Interviewer: The target is cilia- and flagella-associated protein 161 from Euacanthomorphacea, possibly just one domain: MAQRTVFSSNVKVGNWNEELLRQEESKKAYLDKKERGQLVTQKIDFLKQNMLGPVNLSITTDGRLHFGDVVMLVNMGGENRECSAVSINADVNNLIRIPSPGIQSPCGVSAGRGILPCRRTAFIITSVDRSPEGSTLLYEQSFALTTTSGFARGLYLTSDIKSFGKCALISRLQEVTLVEEGSFLSWWKIVHFDPQERLEYEGQPVPADVKVVIIHCKTNQALAVMGDHIRLGMTTYGKEYEVTAHTFLDSHKVEEDKNHWILCNPDPAGAGLVPLDHPESADDNKEPTQGNTDGI

The starting minibinder is: SRLSREDRRFIRRVRRRLRRLRRRRRRRGDDDDYFTDSERTLFILFRPFERLSRGDEDTDQDEMELIMEMRDIIRSQ

The two are predicted to dock like this:
Amino acid sequence: MAQRTVFSSNVKVGNWNEELLRQEESKKAYLDKKERGQLVTQKIDFLKQNMLGPVNLSITTDGRLHFGDVVMLVNMGGENRECSAVSINADVNNLIRIPSPGIQSPCGVSAGRGILPCRRTAFIITSVDRSPEGSTLLYEQSFALTTTSGFARGLYLTSDIKSFGKCALISRLQEVTLVEEGSFLSWWKIVHFDPQERLEYEGQPVPADVKVVIIHCKTNQALAVMGDHIRLGMTTYGKEYEVTAHTFLDSHKVEEDKNHWILCNPDPAGAGLVPLDHPESADDNKEPTQGNTDGI
Amino acid sequence: SRLSREDRRFIRRVRRRLRRLRRRRRRRGDDDDYFTDSERTLFILFRPFERLSRGDEDTDQDEMELIMEMRDIIRSQ
Repeated sequence: MAQRTVFSSNVKVGNWNEELLRQEESKKAYLDKKERGQLVTQKIDFLKQNMLGPVNLSITTDGRLHFGDVVMLVNMGGENRECSAVSINADVNNLIRIPSPGIQSPCGVSAGRGILPCRRTAFIITSVDRSPEGSTLLYEQSFALTTTSGFARGLYLTSDIKSFGKCALISRLQEVTLVEEGSFLSWWKIVHFDPQERLEYEGQPVPADVKVVIIHCKTNQALAVMGDHIRLGMTTYGKEYEVTAHTFLDSHKVEEDKNHWILCNPDPAGAGLVPLDHPESADDNKEPTQGNTDGI
Repeated sequence: SRLSREDRRFIRRVRRRLRRLRRRRRRRGDDDDYFTDSERTLFILFRPFERLSRGDEDTDQDEMELIMEMRDIIRSQ
């Protein structure tokens, strides 16, 4: 040790003492954060554990949707059967920069392949017109979708007309977000998936577990899942897709599979929900999104 | 904010590992299924480390604390 000294022993000793004290101070601060659970990895693990915590979906006895029901919003993936569910997509980078005990708001959504009921995937059918709890949701009736209370904070699924600074990250279409305060921008309605049936079905009860289109009331754009891939900061499993509000019409003016959703309650017949990370279907689509973003 | 020789060597090793992982991802597309949890966590930690090294403000983060966290991840593999 002393043989490697280039400077005078007094100067070297003083510099070593300052450096050792700095190193000890940093090590002490690190261990203190680790003991308090404030390391970045500990915050990420806490977020994952809470967001993947199980949630019971509402049970229907009449086969219909009701205000107050806890549901999942599932797109069945068309012919390819790439099923996905609307999910909370909190930005992990904000967690690293700003300490927080829970999810940040406003925050994003994505369509995840993990379609088991949890805090991340559970939404509540919420009244915007003073319809009582337990009353039946009707076709064309305005309603809101909120995340569960507690860790998921009861946030409102919200959208607005796209603009330069207010659009979906990858597709640049109309964005969908989660916000703390409900407003007219948080109003949605259910329409029958077949446009020719919509007049007949207006005002009728919406059945659970049937294919529907979910329309944003202010903009008349339909909730959509995009085939684009988004890295999700809350989980390391599988592909996640961008969610937008944009109506995709075929040549017959009928909404495409991207706009078709099922509001899932547990099936009384025991059909179940599509499993998380379905292995046979997950590997069949090899057309990845070409993104330059490395962030989460 | 002054890194030792050992810490600089460690960071160079991490940077090299992350470059290899980015190369694999470009060949296979942007699919997170190809990363382990530890590899993904290294990506998450390295970005704020680089920002702090440039002098960007972050009230809760310190270069040495991020290095210690990355060392712990690699030791746990």

How does it sit?

Designer: Mainly on its second and third helices. Helix 2 meets the target's Val40, Thr41, Ile44 and Ile96, while helix 3 lies along target residues Ser26 to Lys33 and reaches Leu39 to Thr41. Every structure and binding effect here is a computer prediction, with nothing measured. Each mutant is compared with the template, the best design so far.

Interviewer: The binder's Asp60, in helix 3, hydrogen-bonds through its backbone to target Lys33. How does D60F affect affinity?

Designer: Predicted affinity decreases. The model cannot place this mutant reliably. An aromatic ring may suit these charged surroundings poorly.

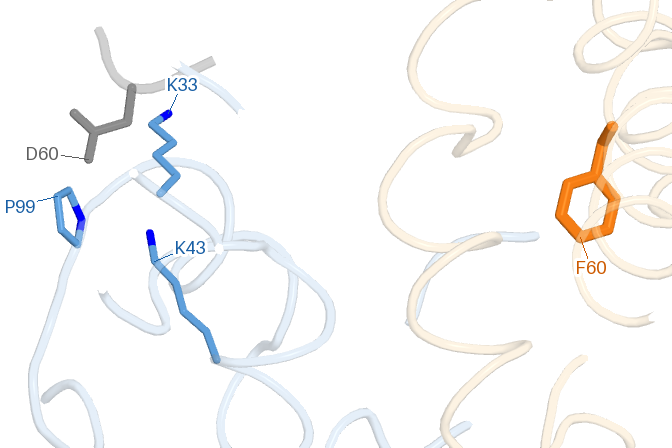
D60F on the template's pose near target Lys33, Lys43 and Pro99, with the old side chain gray, the new orange and target residues blue. Only one of the repeated predictions is pictured each time, with dashes for its possible hydrogen bonds; the text goes by what most predictions agree on, which may be fewer bonds.

Interviewer: Leu45, in binder helix 2, rests against target Val40. Would L45Q outcompete the template?

Designer: No, it is expected to lose. No dependable pose emerges, perhaps because a polar amide makes a poor partner for valine.

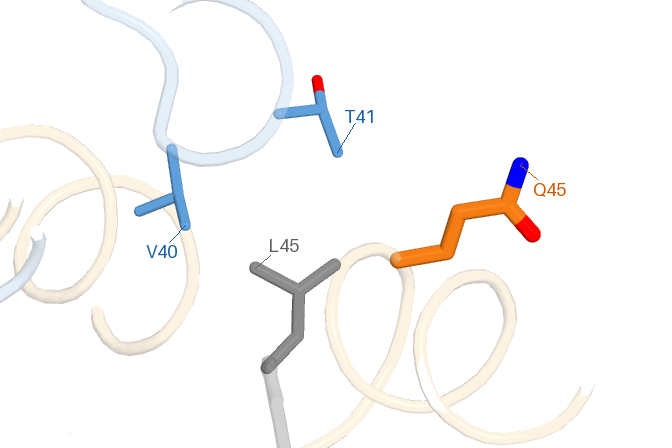
L45Q on the template's pose, beside target Val40 and Thr41.

Interviewer: Leu66, in binder helix 3, only grazes target Val40. Is L66F a gain or a loss?

Designer: A predicted loss, with the binder's placement uncertain. The rigid ring may need more room than it has.

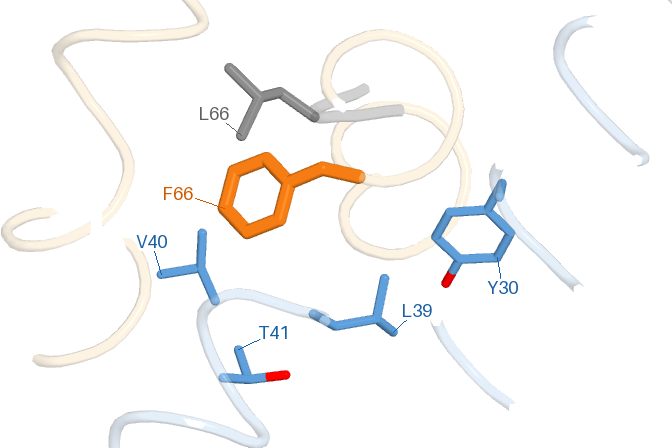
L66F on the template's pose, near target Tyr30, Leu39, Val40 and Thr41.

Interviewer: Further along, Met68 lies against the target's Ser26, Lys27 and Tyr30. What does M68F do?

Designer: Computed affinity increases, making this the template. The ring keeps those partners, but the pose shifts. The binder's Asp62 and Leu66 reach target Ile96 as its Pro48 leaves, and Asp62 pairs with target Arg97. That reseating may matter more than the ring's own contacts.

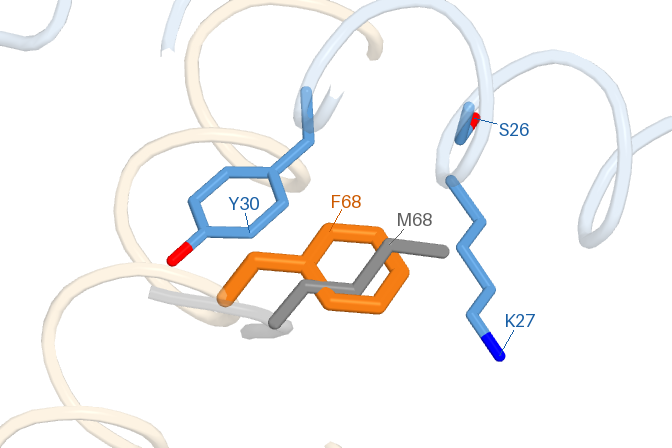
M68F with target Ser26, Lys27 and Tyr30.

Interviewer: The binder's loop residue Phe35 touches target Met234. Would F35H beat the template?

Designer: Plausibly not; they look evenly matched in the model. Histidine keeps the contact, suggesting a more polar ring suffices.

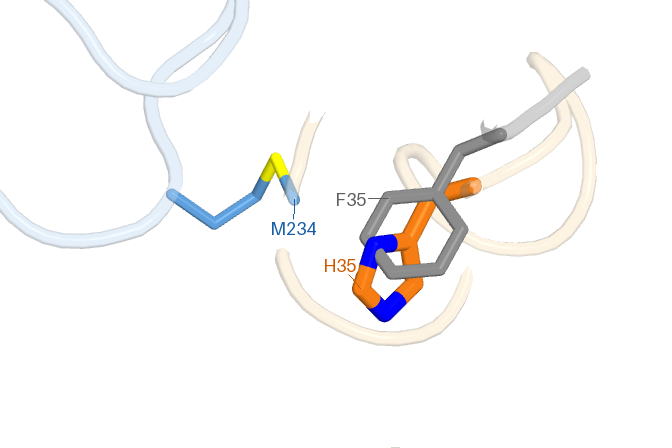
F35H beside target Met234.

Interviewer: The binder's Asp60 now forms a salt bridge with target Arg22. Does D60K help or hurt?

Designer: It is predicted to help, and we keep it. Lysine puts like charges together, so its own contacts don't explain this. Elsewhere, binder Glu65 gains packing against target Leu39 and Ile96, which might contribute.

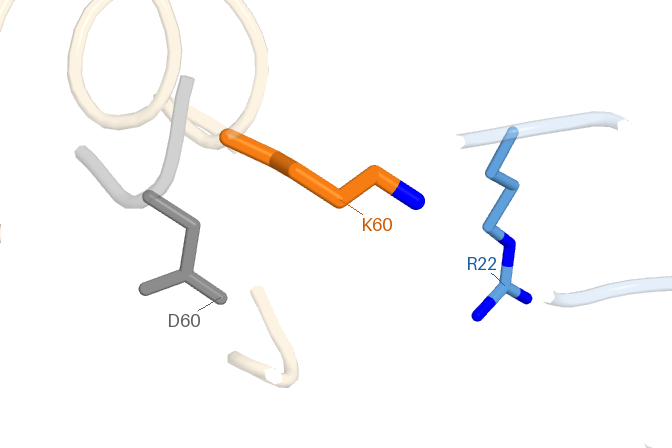
D60K near target Arg22.

Interviewer: Pro48, in binder helix 2, now touches target Asn93. What is the effect of P48L?

Designer: Modelled affinity rises, and it joins the template. Leucine reaches both Asn93 and Ile96 on the target, probably offering better hydrophobic cover and a more regular helix. The pose shifts again: binder Asp37 pairs with target Lys48 and binder Arg47 bonds to the target's Met234 backbone, while a few packing contacts go.

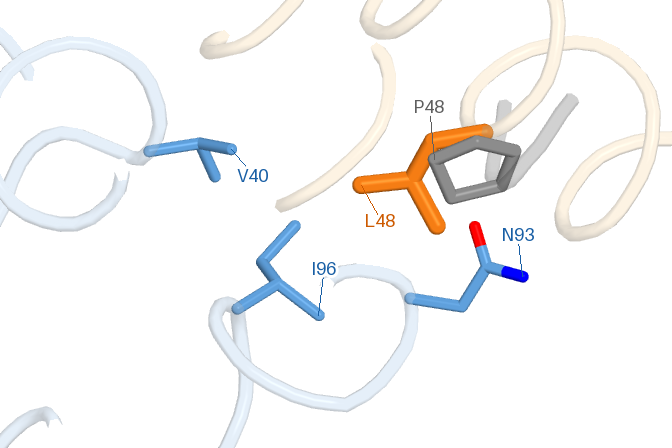
P48L with target Val40, Asn93 and Ile96.

Interviewer: The binder's Lys60 still sits near target Arg22. Could K60R outcompete it?

Designer: Probably not; the prediction is a tie. Arginine makes no lasting target contact, so this position seems not to need a direct partner.

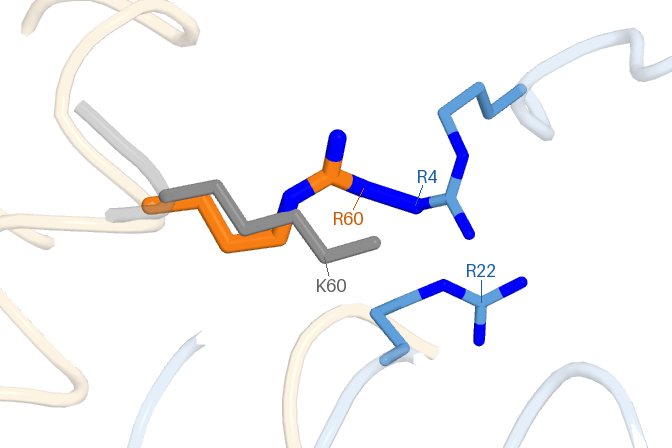
K60R near target Arg4 and Arg22.

Interviewer: Binder Phe68 covers the target's Ser26, Lys27 and Tyr30. Is reverting with F68M a gain or a loss?

Designer: Neither, by prediction, so phenylalanine stays. Methionine touches Ser26 and Tyr30 and adds a backbone hydrogen bond to the latter. The ring's earlier advantage apparently depends on the rest of the design.

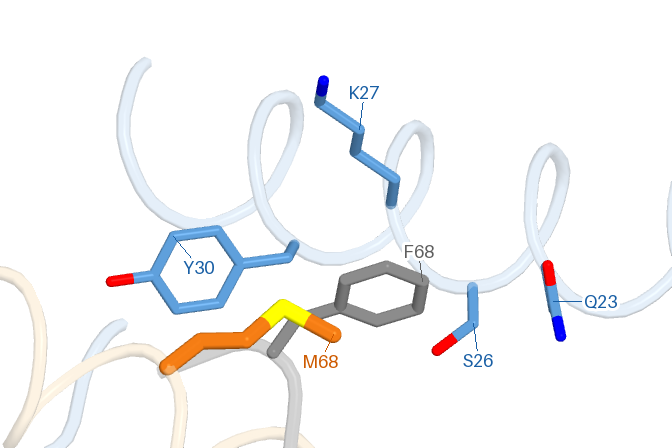
F68M with target Gln23, Ser26, Lys27 and Tyr30.

Interviewer: Glu69, in binder helix 3, nestles against target Tyr30, Leu39 and Val40. It hydrogen-bonds to the target's backbone at Val40 and Thr41, and to the Thr41 side chain. Evaluate E69W.

Designer: Predicted affinity falls sharply, and no trustworthy pose remains. A carboxylate can accept several hydrogen bonds from backbone amides and a hydroxyl. Bulky tryptophan cannot, which likely removes an anchor.

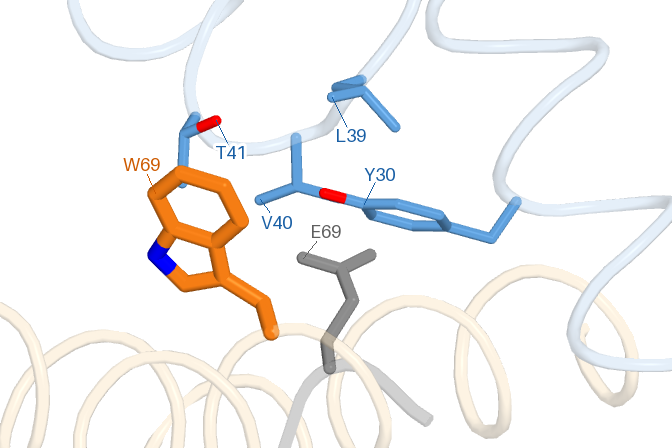
E69W among target Tyr30, Leu39, Val40 and Thr41.

Interviewer: Would E69R, replacing that same hydrogen-bonded glutamate, beat the template?

Designer: No, it is expected to lose badly, again without a settled pose. Arginine is polar, but it donates hydrogen bonds where the target seems to need an acceptor.

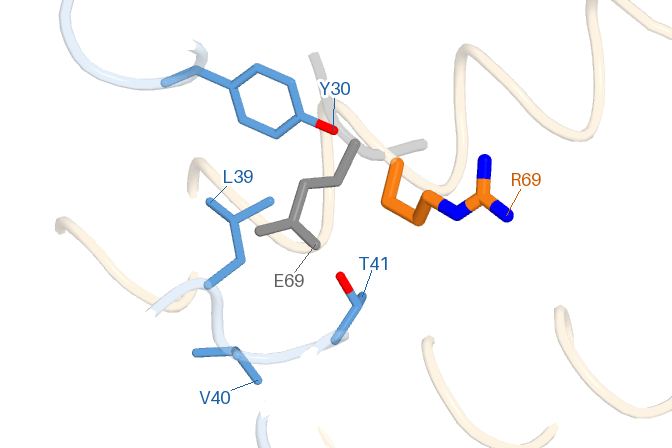
E69R among target Tyr30, Leu39, Val40 and Thr41.

Interviewer: Back to binder Phe68, lying on target Ser26, Lys27 and Tyr30. Is F68L a gain or a loss?

Designer: Neither one, in the model. Leucine retains only Tyr30, suggesting that hydrophobic contact with this ring is enough on the present template.

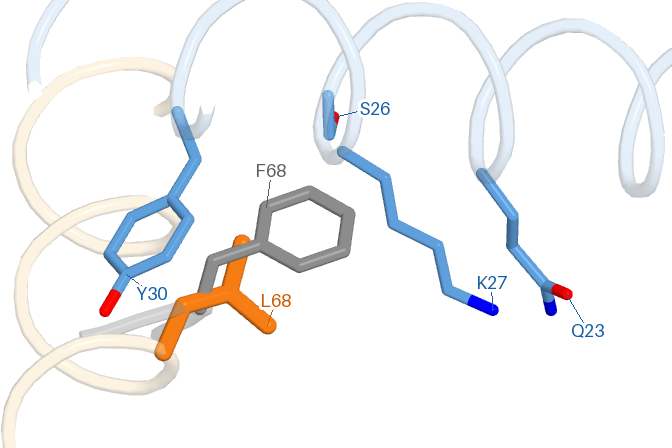
F68L with target Gln23, Ser26, Lys27 and Tyr30.

Interviewer: Glu65, in binder helix 3, leans on target Lys33 and forms a salt bridge with it. How does E65K affect affinity?

Designer: Computed affinity drops steeply. The new lysine still lies against Lys33, so repulsion is the likely cause. Binder Asp72 also loses its salt bridge to target Lys34, though binder Asp31 gains one with target Lys239.

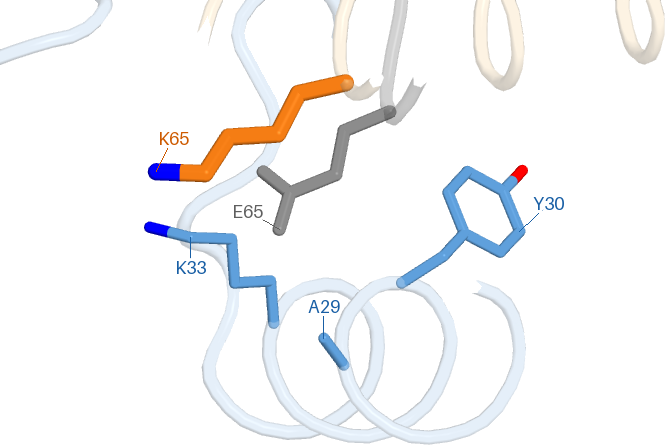
E65K with target Ala29, Tyr30 and Lys33.

Interviewer: Would E65L, in place of that partner for target Lys33, outcompete the template?

Designer: Plausibly not; they are predicted to be level. Leucine contacts the target's Ala29, Tyr30 and Lys33, perhaps offsetting the missing charge pair. Binder Asp72 loses its bridge here too, so that loss alone hardly explains the lysine result.

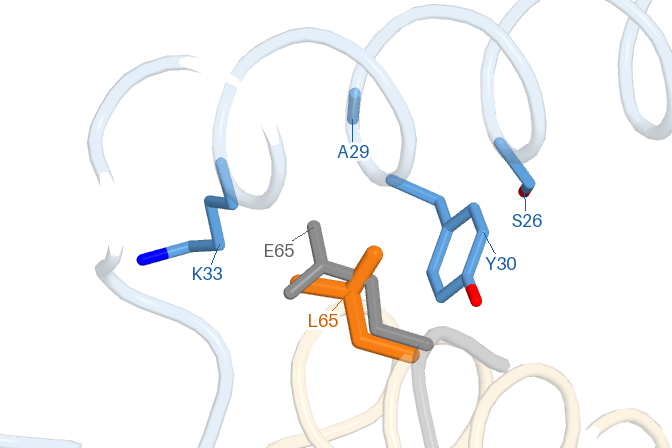
E65L with target Ser26, Ala29, Tyr30 and Lys33.

Interviewer: And does E65Q, swapping the same salt-bridged glutamate, gain or lose?

Designer: It gains in the prediction and becomes the template. Glutamine hydrogen-bonds to target Lys33 and fits against it, Leu39 and Ile96. A neutral amide probably keeps the polar link while tolerating hydrophobic neighbours better than a charge does.

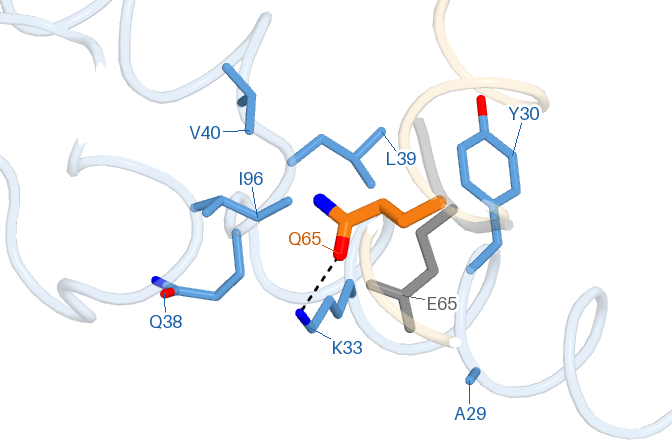
E65Q with target Tyr30, Lys33, Leu39 and Ile96.

Interviewer: Asp37, in binder helix 2, forms a salt bridge with target Lys48. What does D37E do?

Designer: It has no discernible effect on predicted affinity. The bridge survives, presumably because the flexible lysine accommodates either length.

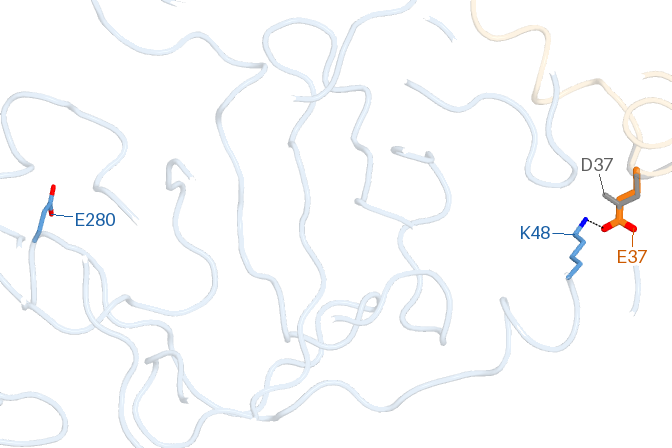
D37E near target Lys48 and Glu280.

Interviewer: Asp62, in binder helix 3, touches target Ile96 and pairs with target Arg97. Would D62E beat the template?

Designer: Probably not; the model has them about equal. Both contacts persist, so either acid seems to serve. A new hydrogen bond from binder Arg51 to target Asn93 brings no evident benefit.

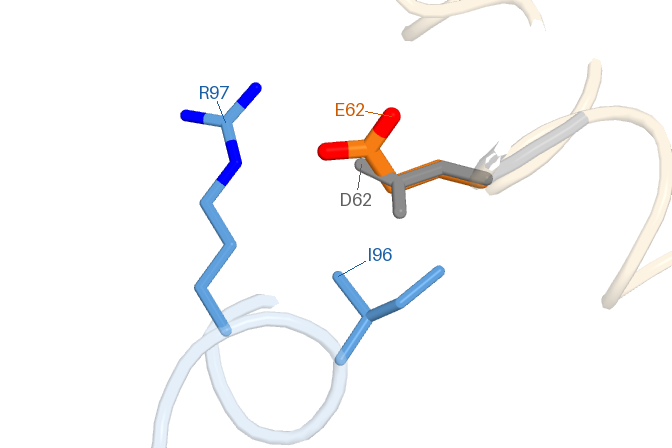
D62E with target Ile96 and Arg97.

Interviewer: Which design comes out best?

Designer: The one carrying P48L/D60K/E65Q/M68F, predicted to bind far better than the start, with a confidently modelled interface: SRLSREDRRFIRRVRRRLRRLRRRRRRRGDDDDYFTDSERTLFILFRLFERLSRGDEDTKQDEMQLIFEMRDIIRSQ

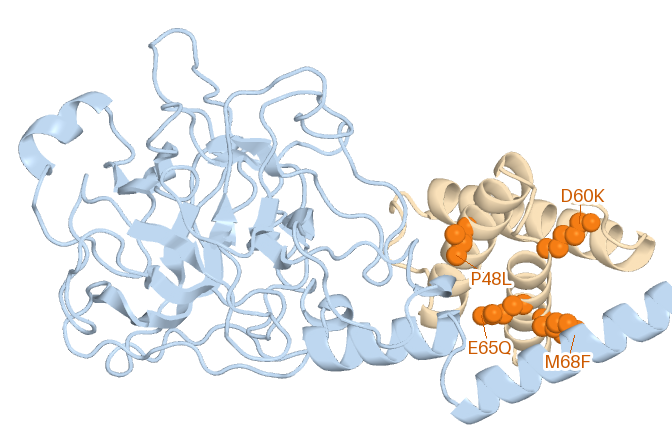
The final complex, with the target pale blue, the binder pale orange and side chains that differ from the start as orange spheres.

Interviewer: So what does this target want from a binder?

Designer: The predictions favor glutamate at binder position 69, accepting hydrogen bonds from target Val40 and Thr41. Around it they favor leucines at 45, 48 and 66 against the target's Val40 and Ile96, and glutamine at 65 beside target Lys33. Position 68 takes phenylalanine, methionine or leucine against target Tyr30 once the other swaps at 48 and 60 are in place. Either acid suits 37 and 62, facing target Lys48 and Arg97, and either ring tried suits 35. Lysine or arginine is favored at 60, for unclear reasons. The swaps predicted to cost most are tryptophan or arginine at 69 and lysine at 65. Glutamine at 45 and phenylalanine at 60 or 66 also look worth avoiding, though they are tested only in the starting design.